# Substitutions in a minibinder against ribosomal RNA methyltransferase H

Target, ribosomal RNA large subunit methyltransferase H from Bacillota: MMKVIAVGKIKENSLQKLIVEYVKRIKGYHKIEIIEVEDQRISKNSNDSLDQKIKEEEALRLTGKIKDNDYVILFDLHGQSYDSFTFSQLLEKAMVHTQGSIVFVIGGSLGLGNSILQRANARVKLSAFTFTHQHVRLLVLEQIYRAFKIMHNETYHK

Starting binder, 63 residues: SRAEELIERLREEGAQADDDEDLIDLFLEVLRELIAAAESEEEGERANQELFRAFDSIEDARQ

The two are predicted to dock like this:
Amino acid sequence: MMKVIAVGKIKENSLQKLIVEYVKRIKGYHKIEIIEVEDQRISKNSNDSLDQKIKEEEALRLTGKIKDNDYVILFDLHGQSYDSFTFSQLLEKAMVHTQGSIVFVIGGSLGLGNSILQRANARVKLSAFTFTHQHVRLLVLEQIYRAFKIMHNETYHK
Amino acid sequence: SRAEELIERLREEGAQADDDEDLIDLFLEVLRELIAAAESEEEGERANQELFRAFDSIEDARQ
């Protein structure tokens, strides 16, 4: 079982349609579901202390969806860089060795709190430039799909 | 600019897409190229917003 656990809801209809299509494609290879946790409302008068509290509250919501034997892949701007091939190797090794689910985690707009950082089994960086946390969800699903194409020795010409 | 060329490609080829799978494949190809071409966070964010607006316009026209 694979789970994508993400903070917040998708607000754009076109983005939701793209996400649904990629989930459908991945289901041809493996069971997958998306789990959304509530984001924390951000005050106009945010500061470092409030931001850290919000990040940790979101991190606790994320970890609350994760079982002890799950393998946690966290998408993190400070993580290790992967290309499509090395990411497919990471995923394949996790599939062989994990007793629980493989869990892909995407944080909120403020980033990642300490509890989820400490829980992660792997920290993966997708890009040198940031996207909104909602667009990252689509990129994550595309990378998962590409990883399955690579594992099955299927050509990716487009 | 390169970003403008990529978004125009989506508009032109997206209008010719035979089905939703072809349109989505084109969109993600363009998105990956935009990520690779962006020279700053500001450029990337603006290009990304324009890309999704273009996609929405194509989707609306196909209904």
């Amino acid at each position: 079982m694979m789970k994508v656990i993400a903070v917040g809801k998708i607000k754009e209809n076109s983005l939701q349609k793209l996400i649904v299509e990629y989930v459908k494609r991945i289901k041809g290879y493996h069971k997958i579901e998306i789990i959304e946790v509530e984001d924390q409302r951000i005050s106009k008068n945010s500061n470092d202390s409030l931001d850290q509290k919000i990040k940790e509250e979101e991190a606790l919501r994320l970890t609350g969806k994760i079982k002890d034997n799950d393998y946690v892949i966290l998408f993190d701007l400070h993580g290790q860089s992967y290309d499509s091939f090395t990411f497919s190797q990471l995923l394949e090794k996790a599939m062989v060795h994990t007793q629980g689910s493989i869990v892909f985690v995407i944080g909120g707009s403020l980033g990642l709190g300490n509890s989820i950082l400490q829980r992660a089994n792997a920290r993966v960086k997708l890009s040198a430039f940031t996207f909104t946390h909602q667009h990252v969800r689509l990129l994550v699903l595309e990378q998962i799909y590409r990883a399955f194409k690579i594992m099955h020795n299927e050509t990716y010409h487009k | 600019s390169r970003a403008e060329e990529l978004i125009e490609r989506l508009r032109e080829e997206g209008a010719q897409a035979d089905d939703d799978e072809d349109l989505i494949d084109l969109f993600l190809e363009v998105l990956r190229e935009l990520i690779a071409a962006a020279e700053s966070e500001e450029e990337g964010e603006r290009a990304n917003q324009e890309l999704f607006r273009a996609f929405d316009s194509i989707e609306d026209a196909r209904q």

The target site includes helical residues from Ser14 to Arg25 and from His135 to Arg146, along with loop residues such as Phe129, Phe131, Tyr156 and His157. The starting binder has no reliably predicted position on the target.

All structures and outcomes here are computed, with each effect judged from predicted interfaces rather than measured. Each variant is built on the best design so far, called the incumbent, and compared with it.

## 1. What does Arg32Pro do to the starting binder?

Arg32, in binder helix 2, has no assignable contacts. With proline there, predicted affinity is essentially unchanged. The binder still has no dependable placement, and the starting design remains the incumbent.

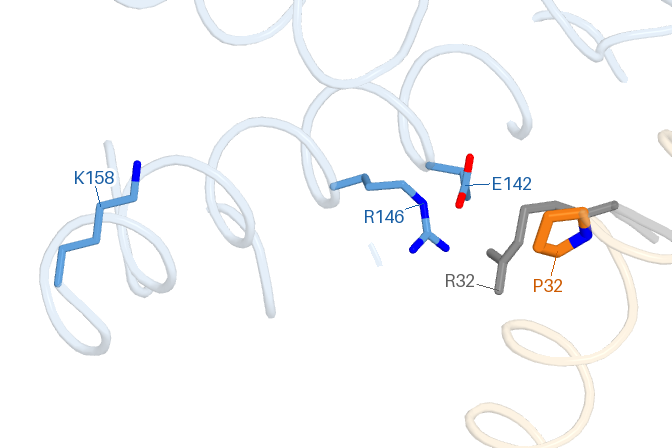
Arg32Pro near target Glu142, Arg146 and Lys158, with the old side chain gray, the new one orange and target residues blue. In every panel, a dashed line is a polar contact in that particular model; the text follows the consensus of the predictions, so the two can differ.

## 2. Does Glu45Gln make a difference?

This substitution removes a negative charge from binder helix 3, where Glu45 has no known partner. The variant ties with the incumbent in silico. Its position on the target stays uncertain, and it is set aside.

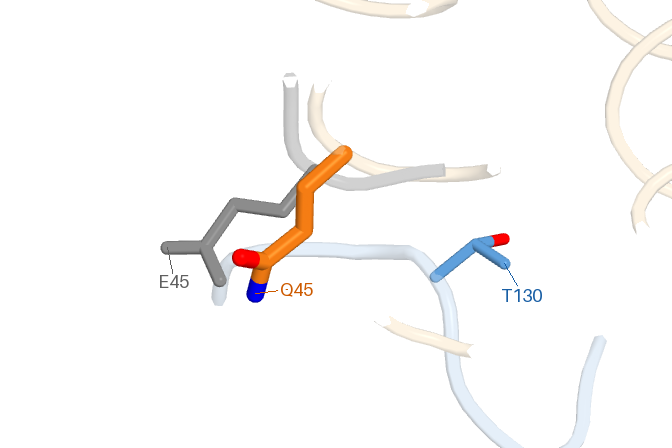
Glu45Gln with target Thr130.

## 3. What follows from Ala36Asp?

Ala36, in binder helix 2, likewise has no established contact. Aspartate leaves the score about level. No defined interface emerges around the added charge, so the incumbent stays.

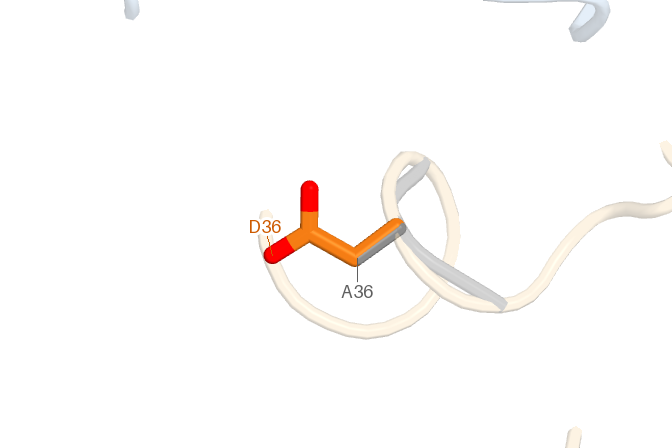
Ala36Asp, with the old binder laid onto the new pose and no target residue close enough to draw.

## 4. How do Ala38Ile and Asn48Ala fare together?

The first enlarges a binder loop residue and the second trims one in helix 3, neither with identifiable partners. Predicted affinity hardly moves. The binder still fails to settle on the target, and neither substitution is kept.

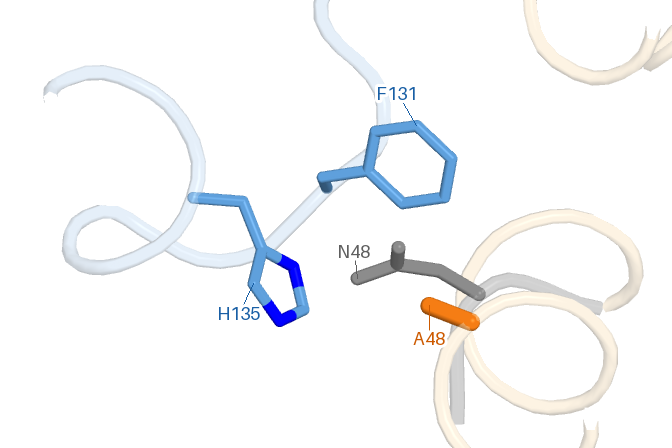
Asn48Ala with target Phe131 and His135.

## 5. What happens with Leu28Val?

Leu28 sits in helix 2 of the still unplaced binder. The valine variant outperforms the starting design in silico and becomes the incumbent. A credible complex now appears, with Val28 resting against target Tyr22 and Glu142. The shorter side chain may let the helix lie closer to the target, though there is no earlier interface to compare.

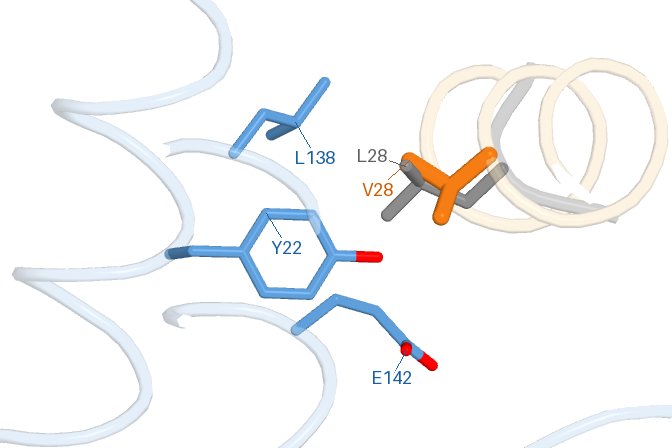
Leu28Val with target Tyr22, Leu138 and Glu142.

## 6. What does Glu59Asp change?

Glu59, in binder helix 3, forms a salt bridge with target Lys17. With aspartate, predicted affinity increases, and the substitution is carried forward. Asp59 keeps the bridge and also lies against the lysine. Elsewhere, binder Asp20 comes up against the same Lys17, and binder Phe52 meets target Leu138. Holding the charge on a shorter side chain probably draws the surfaces together.

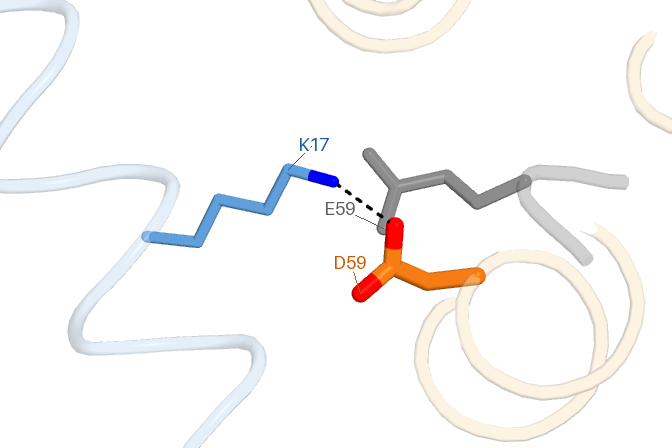
Glu59Asp with target Lys17.

## 7. What is the effect of Phe55Gln?

Phe55, in binder helix 3, presses against target Ser14 and Leu18. The glutamine variant is far inferior by the score and is dropped. The binder can no longer be placed with confidence. The ring is likely an anchor, covering the leucine with a broad nonpolar face that a flexible amide cannot supply.

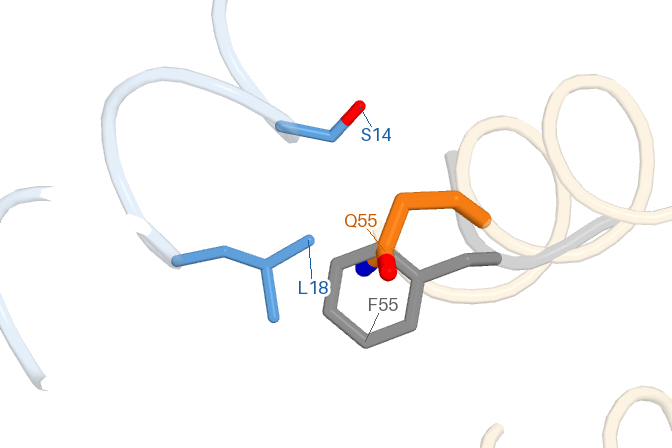
Phe55Gln with target Ser14 and Leu18, the variant laid onto the earlier design's pose.

## 8. How does Phe52Leu compare?

One turn earlier in binder helix 3, Phe52 touches target Leu15, His135 and Leu138. Predicted affinity decreases with leucine, so phenylalanine stays. Leu52 reaches only Leu15. Binder Ile35 and Ala38 also lose contact with target Phe129, and binder Arg32 stops resting on target Arg146. Hydrophobicity alone seems insufficient here, as spanning both target helices appears to take the larger ring.

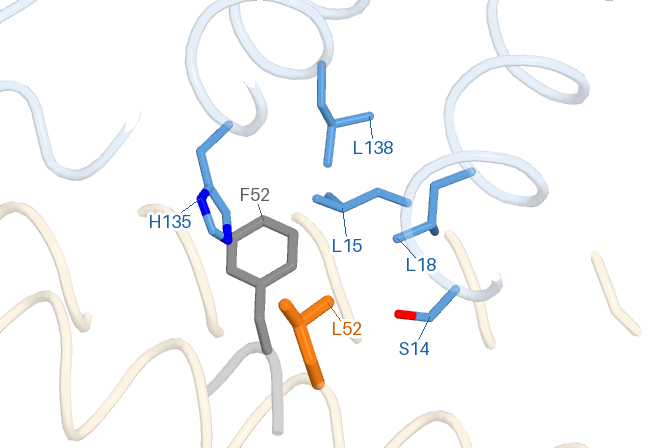
Phe52Leu with target Ser14, Leu15, Leu18, His135 and Leu138.

## 9. What does Arg32Pro do in the present incumbent?

Binder Arg32 now forms a salt bridge with target Glu142 but also lies against the positively charged target Arg146. This time predicted affinity increases greatly, and proline is adopted.

Pro32 sits against Glu142. Binder Phe27 gains target Leu138, and binder Val28 trades target Glu142 for Arg25. Binder Asp20 loses its packing against target Lys17, and binder Asp25 replaces binder Glu21 as the acid close to the target's Glu21.

Relief of the repulsion between arginines plausibly outweighs the lost bridge, and proline, which often bends helices, may also adjust the fit. In the first variant there was probably no settled interface to benefit.

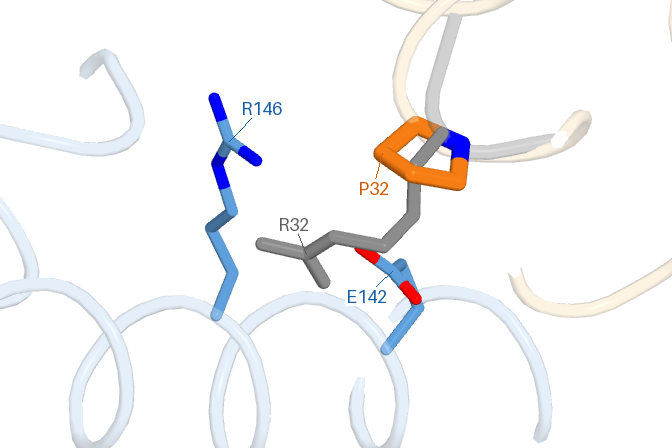
Arg32Pro with target Glu142 and Arg146, the old binder laid onto the new pose.

## 10. Does Ala61Arg matter?

Ala61, near the end of binder helix 3, makes no consistent contact with the target. The variant performs about as well as the incumbent in silico and is not kept. Arginine finds no lasting partner either, suggesting that this position lies outside the interface.

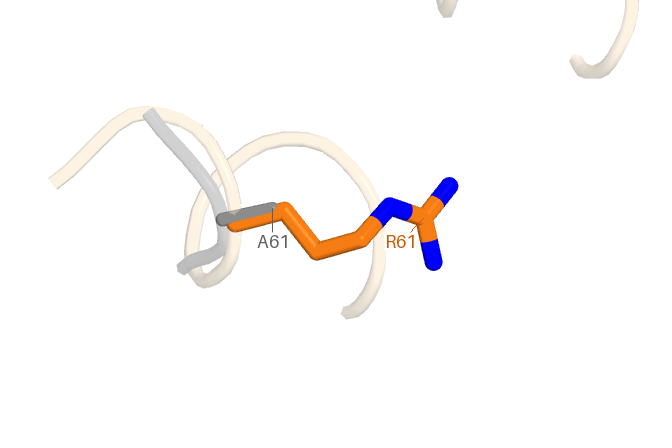
Ala61Arg, with no target residue close enough to draw.

## 11. What comes of Asp59Ser?

Binder Asp59 both touches target Lys17 and pairs with its charge. Serine underperforms by a wide margin in silico, so aspartate remains. Ser59 makes only a hydrogen bond to the lysine. Taken with the earlier glutamate, this suggests that the position needs a negative charge, preferably on a short side chain.

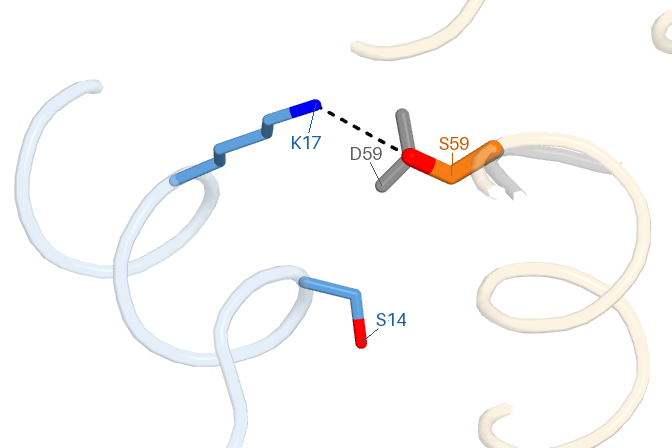
Asp59Ser with target Ser14 and Lys17.

## 12. How does Asn48Leu fare?

Asn48, in binder helix 3, lies against target Phe131. The leucine variant is superior by the score and takes over as incumbent. Leu48 contacts target Leu139, while binder Glu45 picks up Phe131. A nonpolar side chain probably suits this greasy patch better than an amide. The earlier alanine, tried in an unplaced binder, offers little comparison.

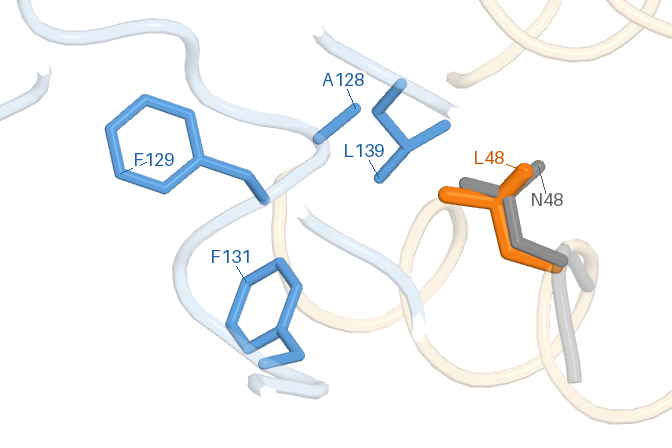
Asn48Leu with target Ala128, Phe129, Phe131 and Leu139.

## 13. What do Glu21Gln and Ala36Asp do together?

Neither Glu21 nor Ala36, both in binder helix 2, holds a steady contact with the target. Predicted affinity increases, and both substitutions are carried forward.

Binder Gln21 hydrogen-bonds to the target's Glu21. Binder Asp36 forms a salt bridge with target Arg146, and both touches and hydrogen-bonds to target His157. Binder Pro32 also gains target Tyr156. An amide facing an acid and an acid facing a base both make chemical sense, but the credit cannot be divided. Ala36Asp was tested alone only before an interface had formed.

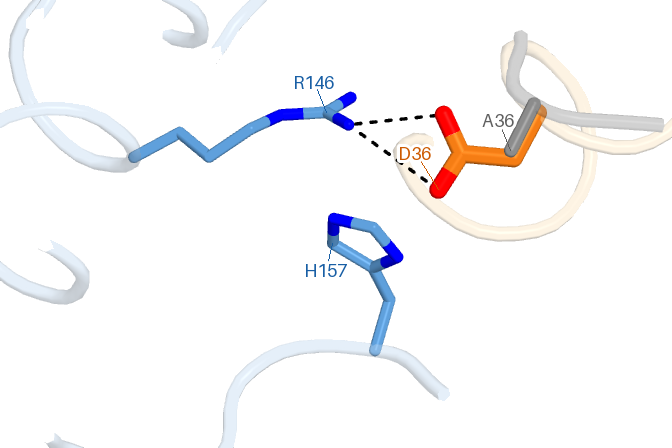
Ala36Asp with target Arg146 and His157.

## 14. What about Ile35Leu with Asp56Ala?

Ile35, in binder helix 2, rests on target Phe129, while Asp56, in helix 3, touches and hydrogen-bonds to target Ser14. The pair leaves predicted affinity about the same and is not retained. Leu35 contacts target Leu139 instead, and Ala56 only grazes target Glu12 and Ser14. Binder Phe52 gains target Leu15, and binder Asp59 hydrogen-bonds to Ser14, so the exchanges may roughly balance.

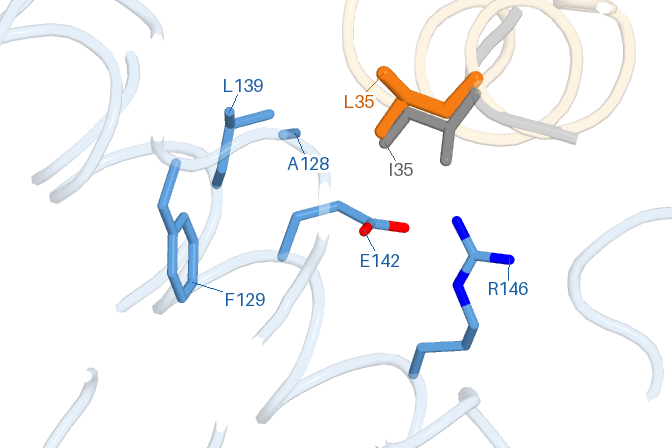
Ile35Leu with target Ala128, Phe129, Leu139, Glu142 and Arg146.

## 15. What does Asp56Ala do alone?

Again the binder's Asp56, hydrogen-bonded to target Ser14, is replaced. The variant is level by the score, and the incumbent stands. Ala56 brushes target Glu12 and Ser14, binder Leu48 gains target Phe131, and binder Asp59 again takes up the bond to Ser14, perhaps compensating. By comparison, Ile35Leu seems roughly neutral too.

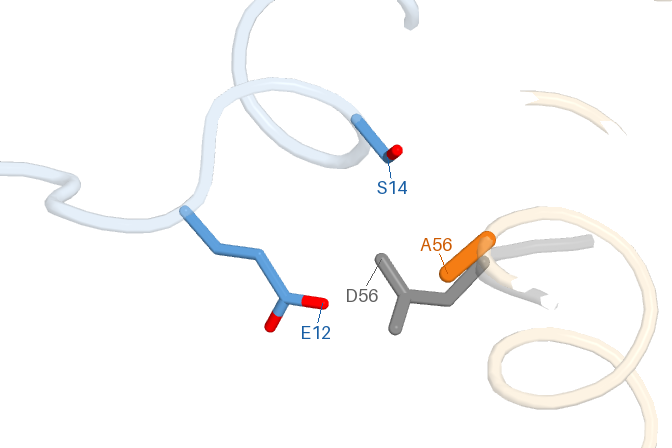
Asp56Ala with target Glu12 and Ser14.

## 16. What does Ala38Ile do alone?

Ala38, in the binder loop between helices 2 and 3, has no regular target partner. Isoleucine matches the incumbent in silico and is left out. Both Ile38 and binder Leu48 now touch target Phe131. The contacts do not explain why this extra packing brings no gain.

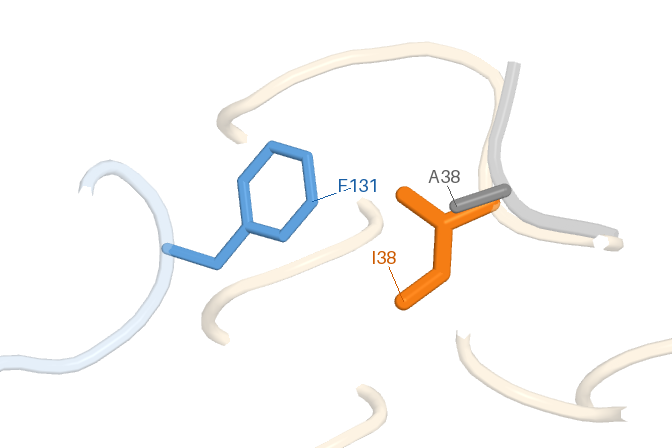
Ala38Ile with target Phe131.

## 17. How does Glu33Arg compare?

Glu33, in binder helix 2, makes no persistent target contact. Reversing its charge barely alters predicted affinity, so glutamate stays. Arg33 leans on target His157 and hydrogen-bonds to its backbone. Such a bond at the rim may be worth little more than the bonds to water it replaces.

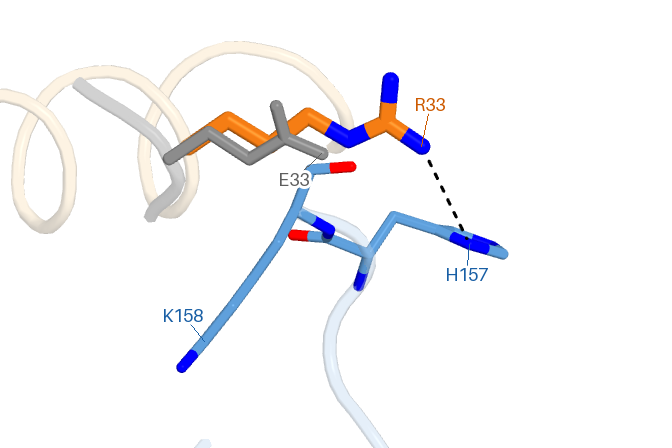
Glu33Arg with target His157 and Lys158.

## 18. What is the effect of Asp20Glu?

Asp20, in binder helix 2, forms a salt bridge with target Lys17. The glutamate variant scores much the same and is not adopted. Glu20 keeps the bridge and adds some packing against the lysine. Either acid apparently serves here, unlike at position 59.

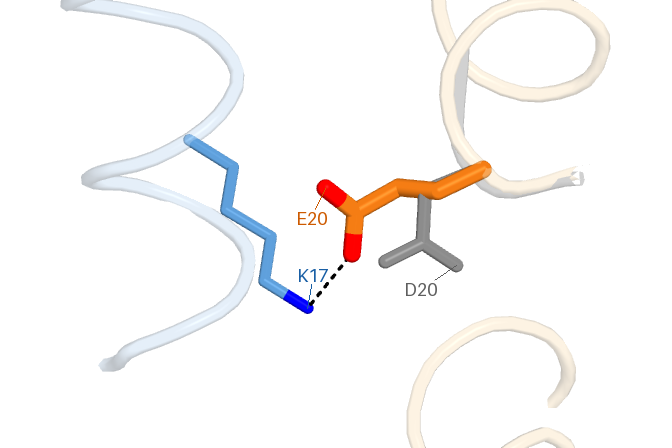
Asp20Glu with target Lys17.

## What does this target want from a binder?

The best design overall is variant 13, which carries Glu21Gln, Leu28Val, Arg32Pro, Ala36Asp, Asn48Leu and Glu59Asp. It is far superior to the start by the score, and its interface is confidently predicted.

Final binder: SRAEELIERLREEGAQADDDQDLIDLFVEVLPELIDAAESEEEGERALQELFRAFDSIDDARQ

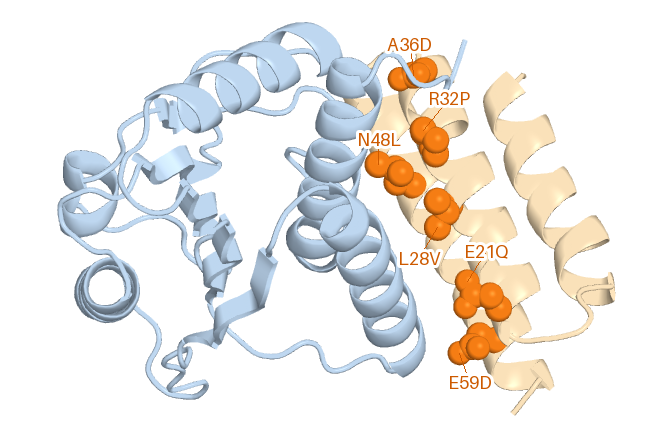
The whole final complex, with the target pale blue, the binder pale orange and side chains that differ from the start as orange spheres.

The predictions favor a nonpolar core supplied by binder helices 2 and 3. Aromatic rings suit positions 52 and 55, the first spanning target Leu18, His135 and Leu138, the second covering Ser14 and Leu18. Leucine suits position 48, against target Phe129 and Leu139. Compact residues do well in helix 2, with Val28 against target Tyr22 and Arg25, and Pro32 against target Tyr156. Binder Ile24, Phe27 and Leu31 also line the core, though none was varied, and position 35 appears to accept isoleucine or leucine.

Around this core, the predictions favor complementary polar groups. Target Lys17 is best met by aspartate at binder position 59, with either acid at 20. Binder Gln21, facing target Glu21, and binder Asp36, facing target Arg146 and His157, are supported as a pair.

The computed results argue against shrinking the ring at 52, making 55 polar, removing the charge at 59, or placing arginine at 32 beside target Arg146. The substitutions tried at 33, 38, 56 and 61 offer little, even where they add contacts.